# Tuning a minibinder against a bacterial ribonuclease HI family protein

The binder covers a patch of helices and loops on its target, a bacterial ribonuclease HI family protein. On this surface a phenylalanine and a valine lie among charged side chains, with a glycine-containing loop and an acidic stretch of strand nearby. The 83-residue minibinder meets the patch with its first two helices. All structures and binding effects described here are computed, and none has been measured.

Target sequence: MMRSIRMNDVGELNIYIDGSSKGNPGPSGIGVLVEDRDGNEVGVFSAGIGETTNNMAEYISLLIAVEIIKQMGAKKAKIYTDSELMSKQINGEYRVKNDRIRELVKRYFDLSKGLDIEVLYIKRESNKRADNLARDAGEGLFRNTLKIELDMRHIIGLEVEK

Starting binder: DEELLEELEVLLEEFKDGDEGVFKRARQIFRFLAWEEDDDGDDDGPPPWPKNFNKNSPDYEEDKKKLKRYIRRKKERLKRRRR

Backbone model:
């Protein structure tokens, strides 16, 4: 028997992410757009992340999205990315050889424990809002309308996590 | 990683109702771990993820057993490296 009564009340989120770098490597930013299940904008987050590569920026945006899902209390989400490489690596279709990226994938699985997340590829032309947020953030524009507090060291889980 | 292996084992036990999210996550973790091949010359490399693994498959119990055997062997390899 399927239970259809009230569960967690936040519902499913639709999240659009992008990482942008001016140069590869270069000054980088990430952008996140959060929508509810009906497509209504819930909020945005964008921040500069220093000098790094495009691929690192894409993965950092993914980790930030997972933490946003957790802090909003959602148990189910779709995360849309225009990084075909990252989507295929997360979904087990491409091997991850780079040690730094492997650590971020491990962090993704750790952060997303207990959550039902689907990482989906979409074309860049369909991800313009997140792309603009990421690009503006790489140029220094910070935005956070989500009433949440993010700890980048905790989210990324790198060697400096202490 | 041992923590991911332990989660994979738990996810395999939660397959009773065929929850698509549980299957998807288990496959993701398995494939990520399976490509991290051991250098010890182990001839029993990781089994491929079964194409039709779900509770309705006639091979479900056999496939589940194979995946659990993989987890056990991978844990043993990690333990051996730490000696």
């Amino acid at each position: 028997m399927m239970r259809s009564i009230r569960m967690n009340d936040v519902g499913e989120l639709n999240i659009y992410i992008d990482g942008s770098s001016k140069g590869n490597p270069g000054p980088s930013g990430i952008g996140v757009l959060v929508e509810d299940r009906d497509g209504n904008e819930v909020g945005v987050f964008s921040a500069g992340i220093g000098e790094t590569t495009n691929n690192m920026a894409e993965y950092i945006s993914l980790l930030i999205a997972v933490e946003i899902i957790k802090q909003m209390g959602a148990k189910k989400a779709k995360i849309y990315t225009d990084s075909e490489l990252m989507s295929k690596q997360i979904n087990g279709e491409y091997r991850v050889k780079n040690d730094r990226i492997r650590e971020l994938v491990k962090r993704y699985f750790d952060l997303s424990k207990g959550l039902d997340i689907e990482v989906l590829y979409i074309k860049r032309e369909s991800n313009k809002r997140a792309d603009n947020l990421a690009r503006d953030a790489g140029e220094g524009l910070f935005r956070n309308t989500l009433k949440i507090e993010l700890d980048m060291r905790h989210i990324i889980g790198l060697e400096v996590e202490k | 990683d041992e923590e991911l292996l332990e989660e994979l084992e738990v996810l395999l036990e939660e397959f009773k109702d065929g929850d698509e999210g549980v299957f998807k996550r288990a496959r993701q973790i398995f494939r990520f771990l399976a490509w991290e091949e051991d250098d010890d010359g182990d001839d029993d490399g990781p089994p491929p993820w079964p194409k039709n693994f779900n509770k309705n498959s006639p091979d479900y119990e056999e496939d589940k057993k194979k995946l659990k055997r993989y987890i056990r062997r991978k844990k043993e390899r990690l333990k051996r490296r730490r000696r």

Each mutant is compared with the template, the best design so far. Mutations are always in the binder, and every residue numbered 89 or higher belongs to the target.

## 1. Arg31Ile/Trp35Glu/Glu36Gln/Arg81Lys

In binder helix 2, Arg31 hydrogen-bonds to the target's Gly92 backbone, Trp35 lies against Glu93, Tyr94 and Arg95, and Glu36 forms a salt bridge with Arg102. Arg81, in helix 3, makes no lasting contact.

Computed binding goes down. Glu35 pairs with Arg102 and bonds to the Val96 backbone, but this apparently fails to repay the loss of the tryptophan ring, the Gly92 bond and the original salt bridge.

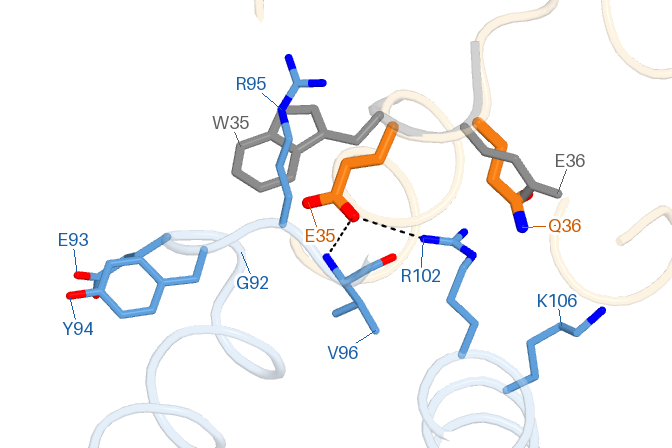
Trp35Glu and Glu36Gln near Tyr94, Arg95 and Arg102, with old side chains gray, new ones orange and target residues blue. Each close-up shows one of several predicted models, with close polar atoms joined by dashes; the description keeps to bonds found in a majority of the models.

## 2. Glu7Phe

Glu7, in helix 1, rests against the target's Lys113. Phenylalanine here is predicted to be deleterious. The ring still meets Lys113, but binder Arg25 leaves Phe109 and bonds to the Leu115 backbone, so the cost may come from disturbing a neighbor.

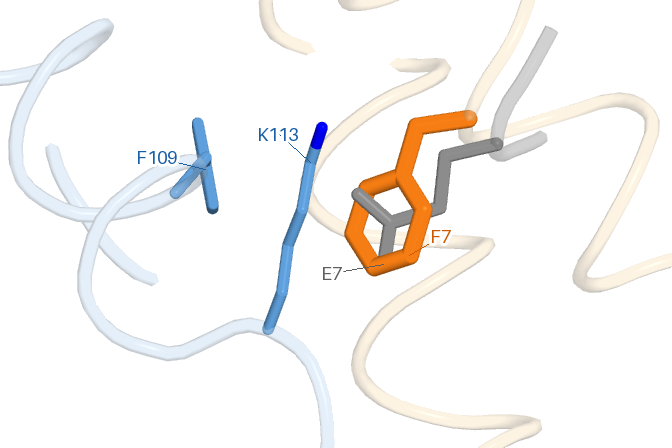
Glu7Phe beside target Phe109 and Lys113.

## 3. Arg25Glu/Gln28Trp/Arg31Gln/Trp35Glu

Along helix 2, Arg25 and Gln28 both touch Phe109 and hydrogen-bond to Ser112 and Asn91, respectively. Arg31 and Trp35 hold the target's Gly92 loop.

The combination is predicted to diminish binding sharply, and the binder cannot be placed reliably. It probably strips away too many interactions at once.

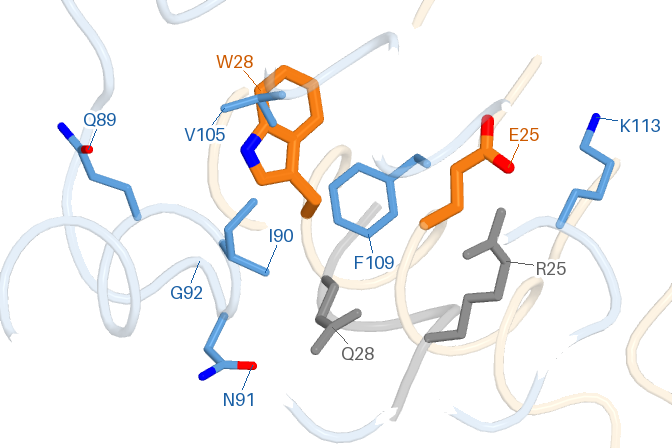
Gln28Trp and Arg25Glu near target Asn91, Phe109 and Lys113.

## 4. Arg31Gln

Arg31, which bonds to the Gly92 backbone, now changes alone. This is expected to hurt binding. Glutamine touches Gly92 without the hydrogen bond, and binder Trp35 loses contact with Glu93 and Tyr94. Arginine's longer reach may help seat this part of the helix against the loop.

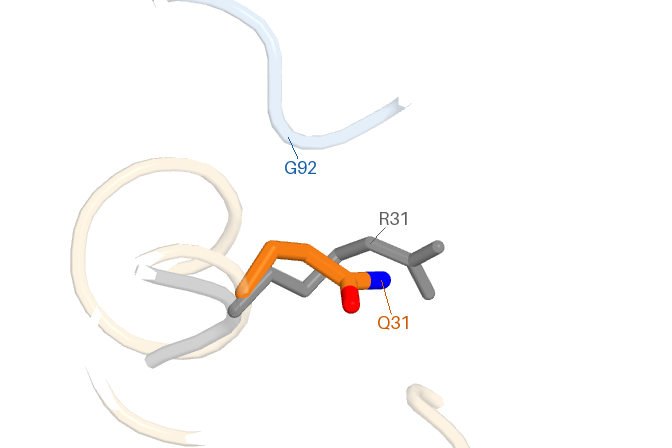
Arg31Gln next to target Gly92.

## 5. Lys24Asn/Phe32Glu

In helix 2, Lys24 forms a salt bridge with Glu118, while Phe32 nestles among Arg102, Val105, Lys106 and Phe109.

Computed binding falls steeply, with no dependable bound arrangement. Putting a carboxylate in the ring's largely nonpolar berth is a likely cause, though removing the lysine could contribute.

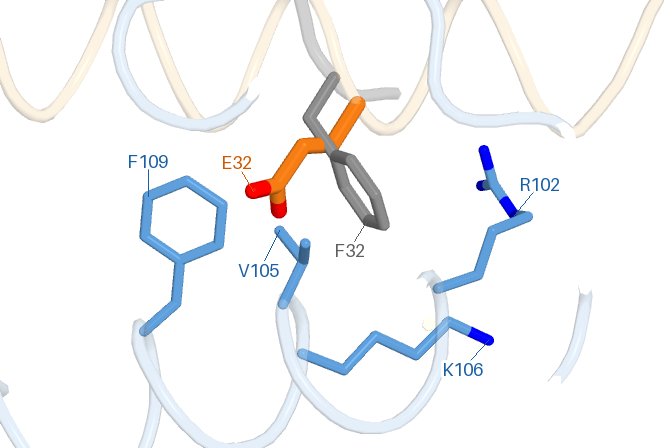
Phe32Glu overlaid on the template's pose, among target Arg102, Val105, Lys106 and Phe109.

## 6. Gln28Leu/Arg31Asp

Gln28 and Arg31 hydrogen-bond to adjacent target residues, Asn91 and Gly92. Replacing both is predicted to be strongly deleterious, and the binder's position becomes uncertain. Neither new side chain can donate a hydrogen bond, which may explain the loss.

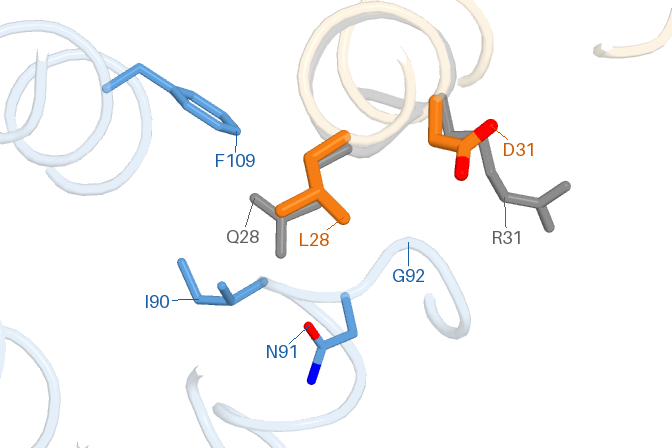
Gln28Leu and Arg31Asp near target Asn91, Gly92 and Phe109.

## 7. Glu7Leu/Trp35Ser/Pro46Leu/Arg72Lys

Glu7 touches Lys113, and Trp35 covers Glu93 through Arg95. Loop residue Pro46 and helix 3 residue Arg72 have no stable target partners.

These mutations are expected to hurt binding badly, and no trustworthy complex emerges. Serine is plausibly too small to replace tryptophan, although its effect is not isolated.

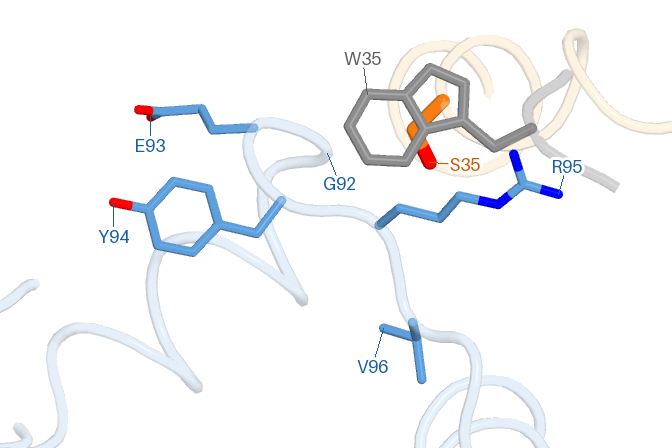
Trp35Ser beside target Glu93, Tyr94 and Arg95.

## 8. Glu3Ser/Phe23Arg/Glu36Gln/Asp39Glu

Glu3, in helix 1, sits near the similarly charged Asp110, and Glu36 pairs with Arg102. Phe23 in helix 2 and Asp39 in a loop make no persistent contact.

Computed binding goes up, and this mutant becomes the template. Ser3 has no regular partner but presumably relieves repulsion, while Gln36 keeps hold of Arg102 through a hydrogen bond. Glu36Gln also appears in mutant 1, and neither combination reveals its own effect.

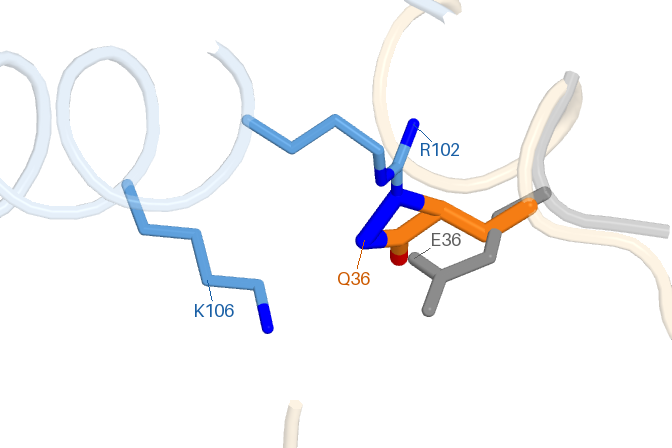
Glu36Gln near target Arg102 and Lys106.

## 9. Lys24Phe/Arg25Lys/Gln28Arg/Ile29Val

Lys24 pairs with Glu118, while Arg25, Gln28 and Ile29 reach from helix 2 to surround Phe109. The predicted result is a large drop in binding, without a well-defined pose. Even the conservative swaps may loosen the fit around Phe109, and Phe24 cannot form a salt bridge.

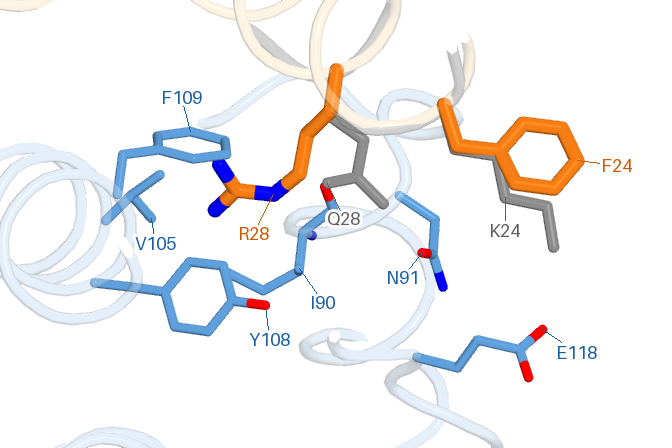
Gln28Arg and Lys24Phe overlaid on the template's pose, near target Asn91, Phe109 and Glu118.

## 10. Leu4Phe/Glu7Ala/Gln28Tyr/Gln36Phe

Leu4, in helix 1, and Gln28 both contact Phe109. Glu7 meets Lys113, and Gln36 bonds to Arg102.

This set is predicted to diminish binding greatly. The added rings might crowd the interface, but the binder's placement is too uncertain to tell.

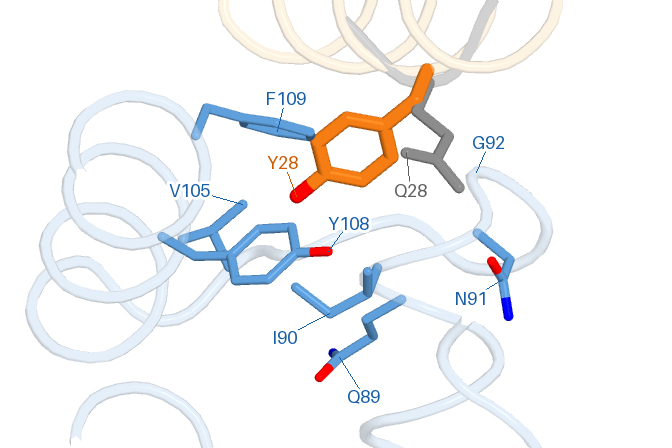
Gln28Tyr overlaid on the template's pose, near target Asn91, Tyr108 and Phe109.

## 11. Arg31Ile

Arg31 still bonds to the Gly92 backbone in this template. With isoleucine there, computed binding goes down. As with glutamine, contact survives but the hydrogen bond does not, suggesting that simply touching Gly92 is a poor substitute.

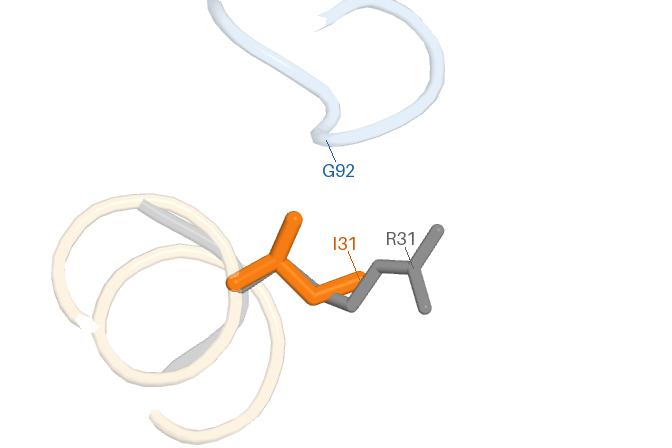
Arg31Ile next to target Gly92.

## 12. Asp1Ser/Glu7Asn/Ile29Val/Gln36Ile

Asp1, at the binder's N-terminus, grazes Lys106. Glu7 touches Lys113, Ile29 leans on Phe109, and Gln36 bonds to Arg102.

The mutant is predicted to be highly deleterious. Asn7 bonds to the Phe109 backbone and Val29 still touches that residue, but Ile36 lets go of Arg102. Binder Arg25 and Arg31 also lose their packing against Phe109 and Gly92, so the damage seems spread across the interface.

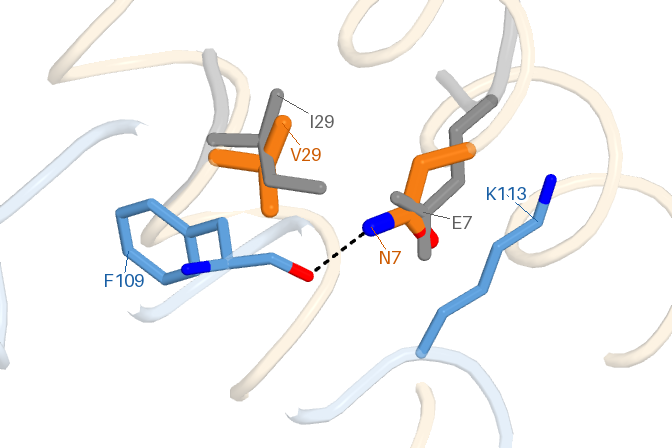
Glu7Asn and Ile29Val near target Phe109 and Lys113.

## 13. Lys24Arg

Lys24 reaches Glu118 on the target's strand. Arginine here is predicted to boost binding, and it joins the template. Arg24 lies against Glu118 and forms salt bridges with both it and Asp116. Its broad guanidinium group probably spans these acids better than lysine's compact amine.

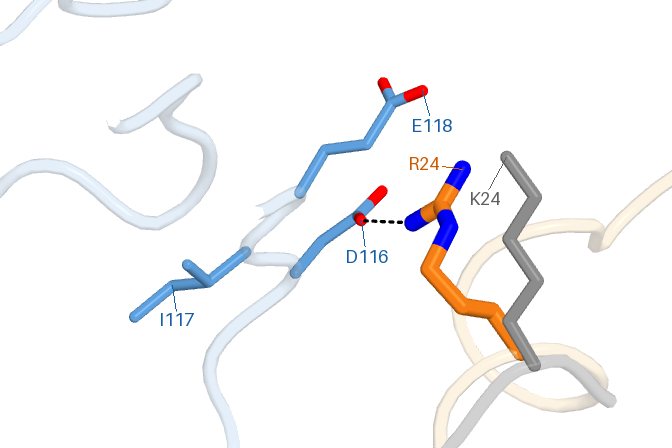
Lys24Arg beside target Asp116, Ile117 and Glu118.

## 14. Leu4Tyr/Lys51Tyr

Leu4 rests on Phe109, whereas loop residue Lys51 has no consistent target contact. The pair is predicted to be beneficial, and both mutations are carried forward.

Tyr4 touches Lys106 as well as Phe109, and both its backbone and binder Ser3 hydrogen-bond to Asp110. Tyr51 bonds to the Gly92 backbone. The tyrosines appear to extend the interface in separate places, and either could account for the gain.

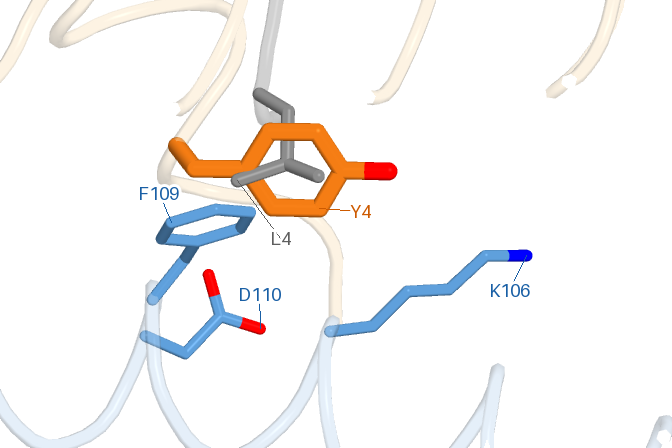
Leu4Tyr among target Lys106, Phe109 and Asp110.

## 15. Glu2Gln/Ile29Leu/Trp35Glu/Asp38Ala

In this template, loop residues Glu2 and Asp38 form salt bridges with Lys106 and Arg95, respectively. Ile29 touches Phe109, while Trp35 bonds to the Gly92 backbone and lies against Tyr94 and Arg95.

Computed binding drops sharply. Leu29 stays on Phe109 and Glu35 pairs with Arg95, but both earlier salt bridges vanish and binder Tyr4 leaves Phe109. The new charge pair probably cannot replace those contacts and the tryptophan ring.

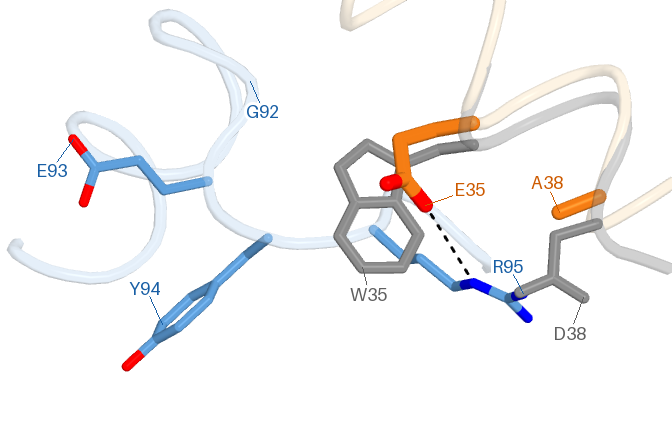
Trp35Glu and Asp38Ala near target Gly92, Tyr94 and Arg95.

## 16. Ile29Leu/Trp35Glu/Asp38Ala/Arg69Lys

Ile29 on Phe109, and Trp35 and Asp38 on Arg95, change as before. Glu2 stays, and Arg69 in helix 3 has no regular target partner.

This too is expected to hurt binding severely, and the binder finds no reliable position. Keeping Glu2 brings no rescue, which points toward the shared mutations without separating them.

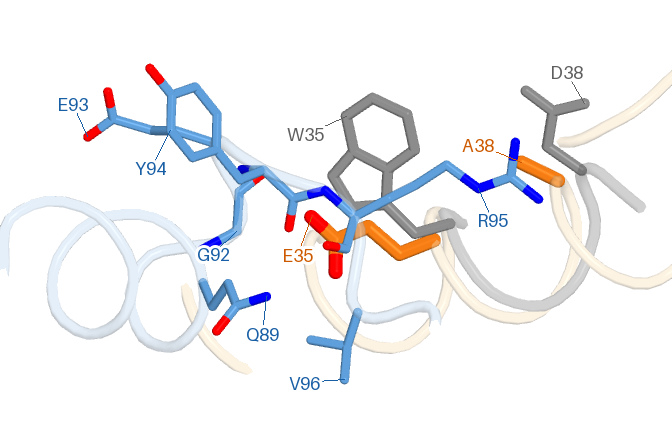
Trp35Glu and Asp38Ala beside target Glu93, Tyr94, Arg95 and Val96.

## What this target wants from a binder

The best design is mutant 14, which carries Glu3Ser/Leu4Tyr/Phe23Arg/Lys24Arg/Glu36Gln/Asp39Glu/Lys51Tyr. Its predicted binding is far better than that of the starting design, and its interface is modelled with confidence.

Final binder: DESYLEELEVLLEEFKDGDEGVRRRARQIFRFLAWQEDEDGDDDGPPPWPYNFNKNSPDYEEDKKKLKRYIRRKKERLKRRRR

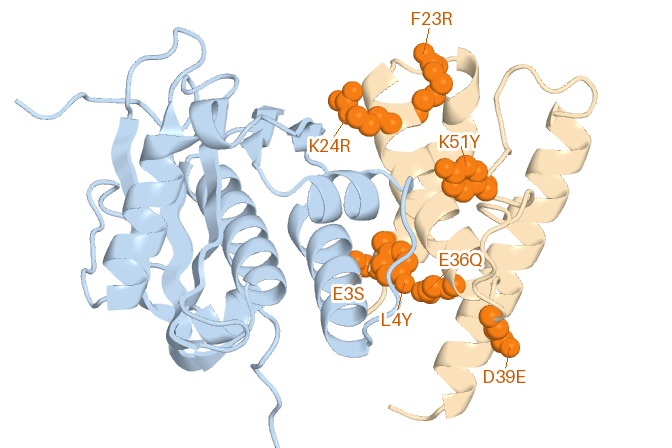
The final complex, with the target pale blue, the binder pale orange and side chains that differ from the start as orange spheres.

The predictions favor enclosing the target's Phe109 with binder Tyr4, Arg25, Gln28, Ile29 and Phe32. This puts aromatic or nonpolar side chains at 4, 29 and 32, and hydrogen-bond donors at 25 and 28. Along the target's Gly92 loop they favor arginine at 31 and tryptophan at 35, perhaps supported by Asp38 and Tyr51. Arg31 only touches Gly92 in the final model, so its hydrogen bond may not be its whole value.

Around this core, the predictions favor arginine at 24 for Asp116 and Glu118, a small neutral residue at 3 beside Asp110, and a polar residue at 36 facing Arg102. They disfavor phenylalanine at 7 and shorter side chains at 31. Acids at 32 or 35 and replacements for Gln28 or Ile29 also look risky, though that evidence comes only from combined mutations.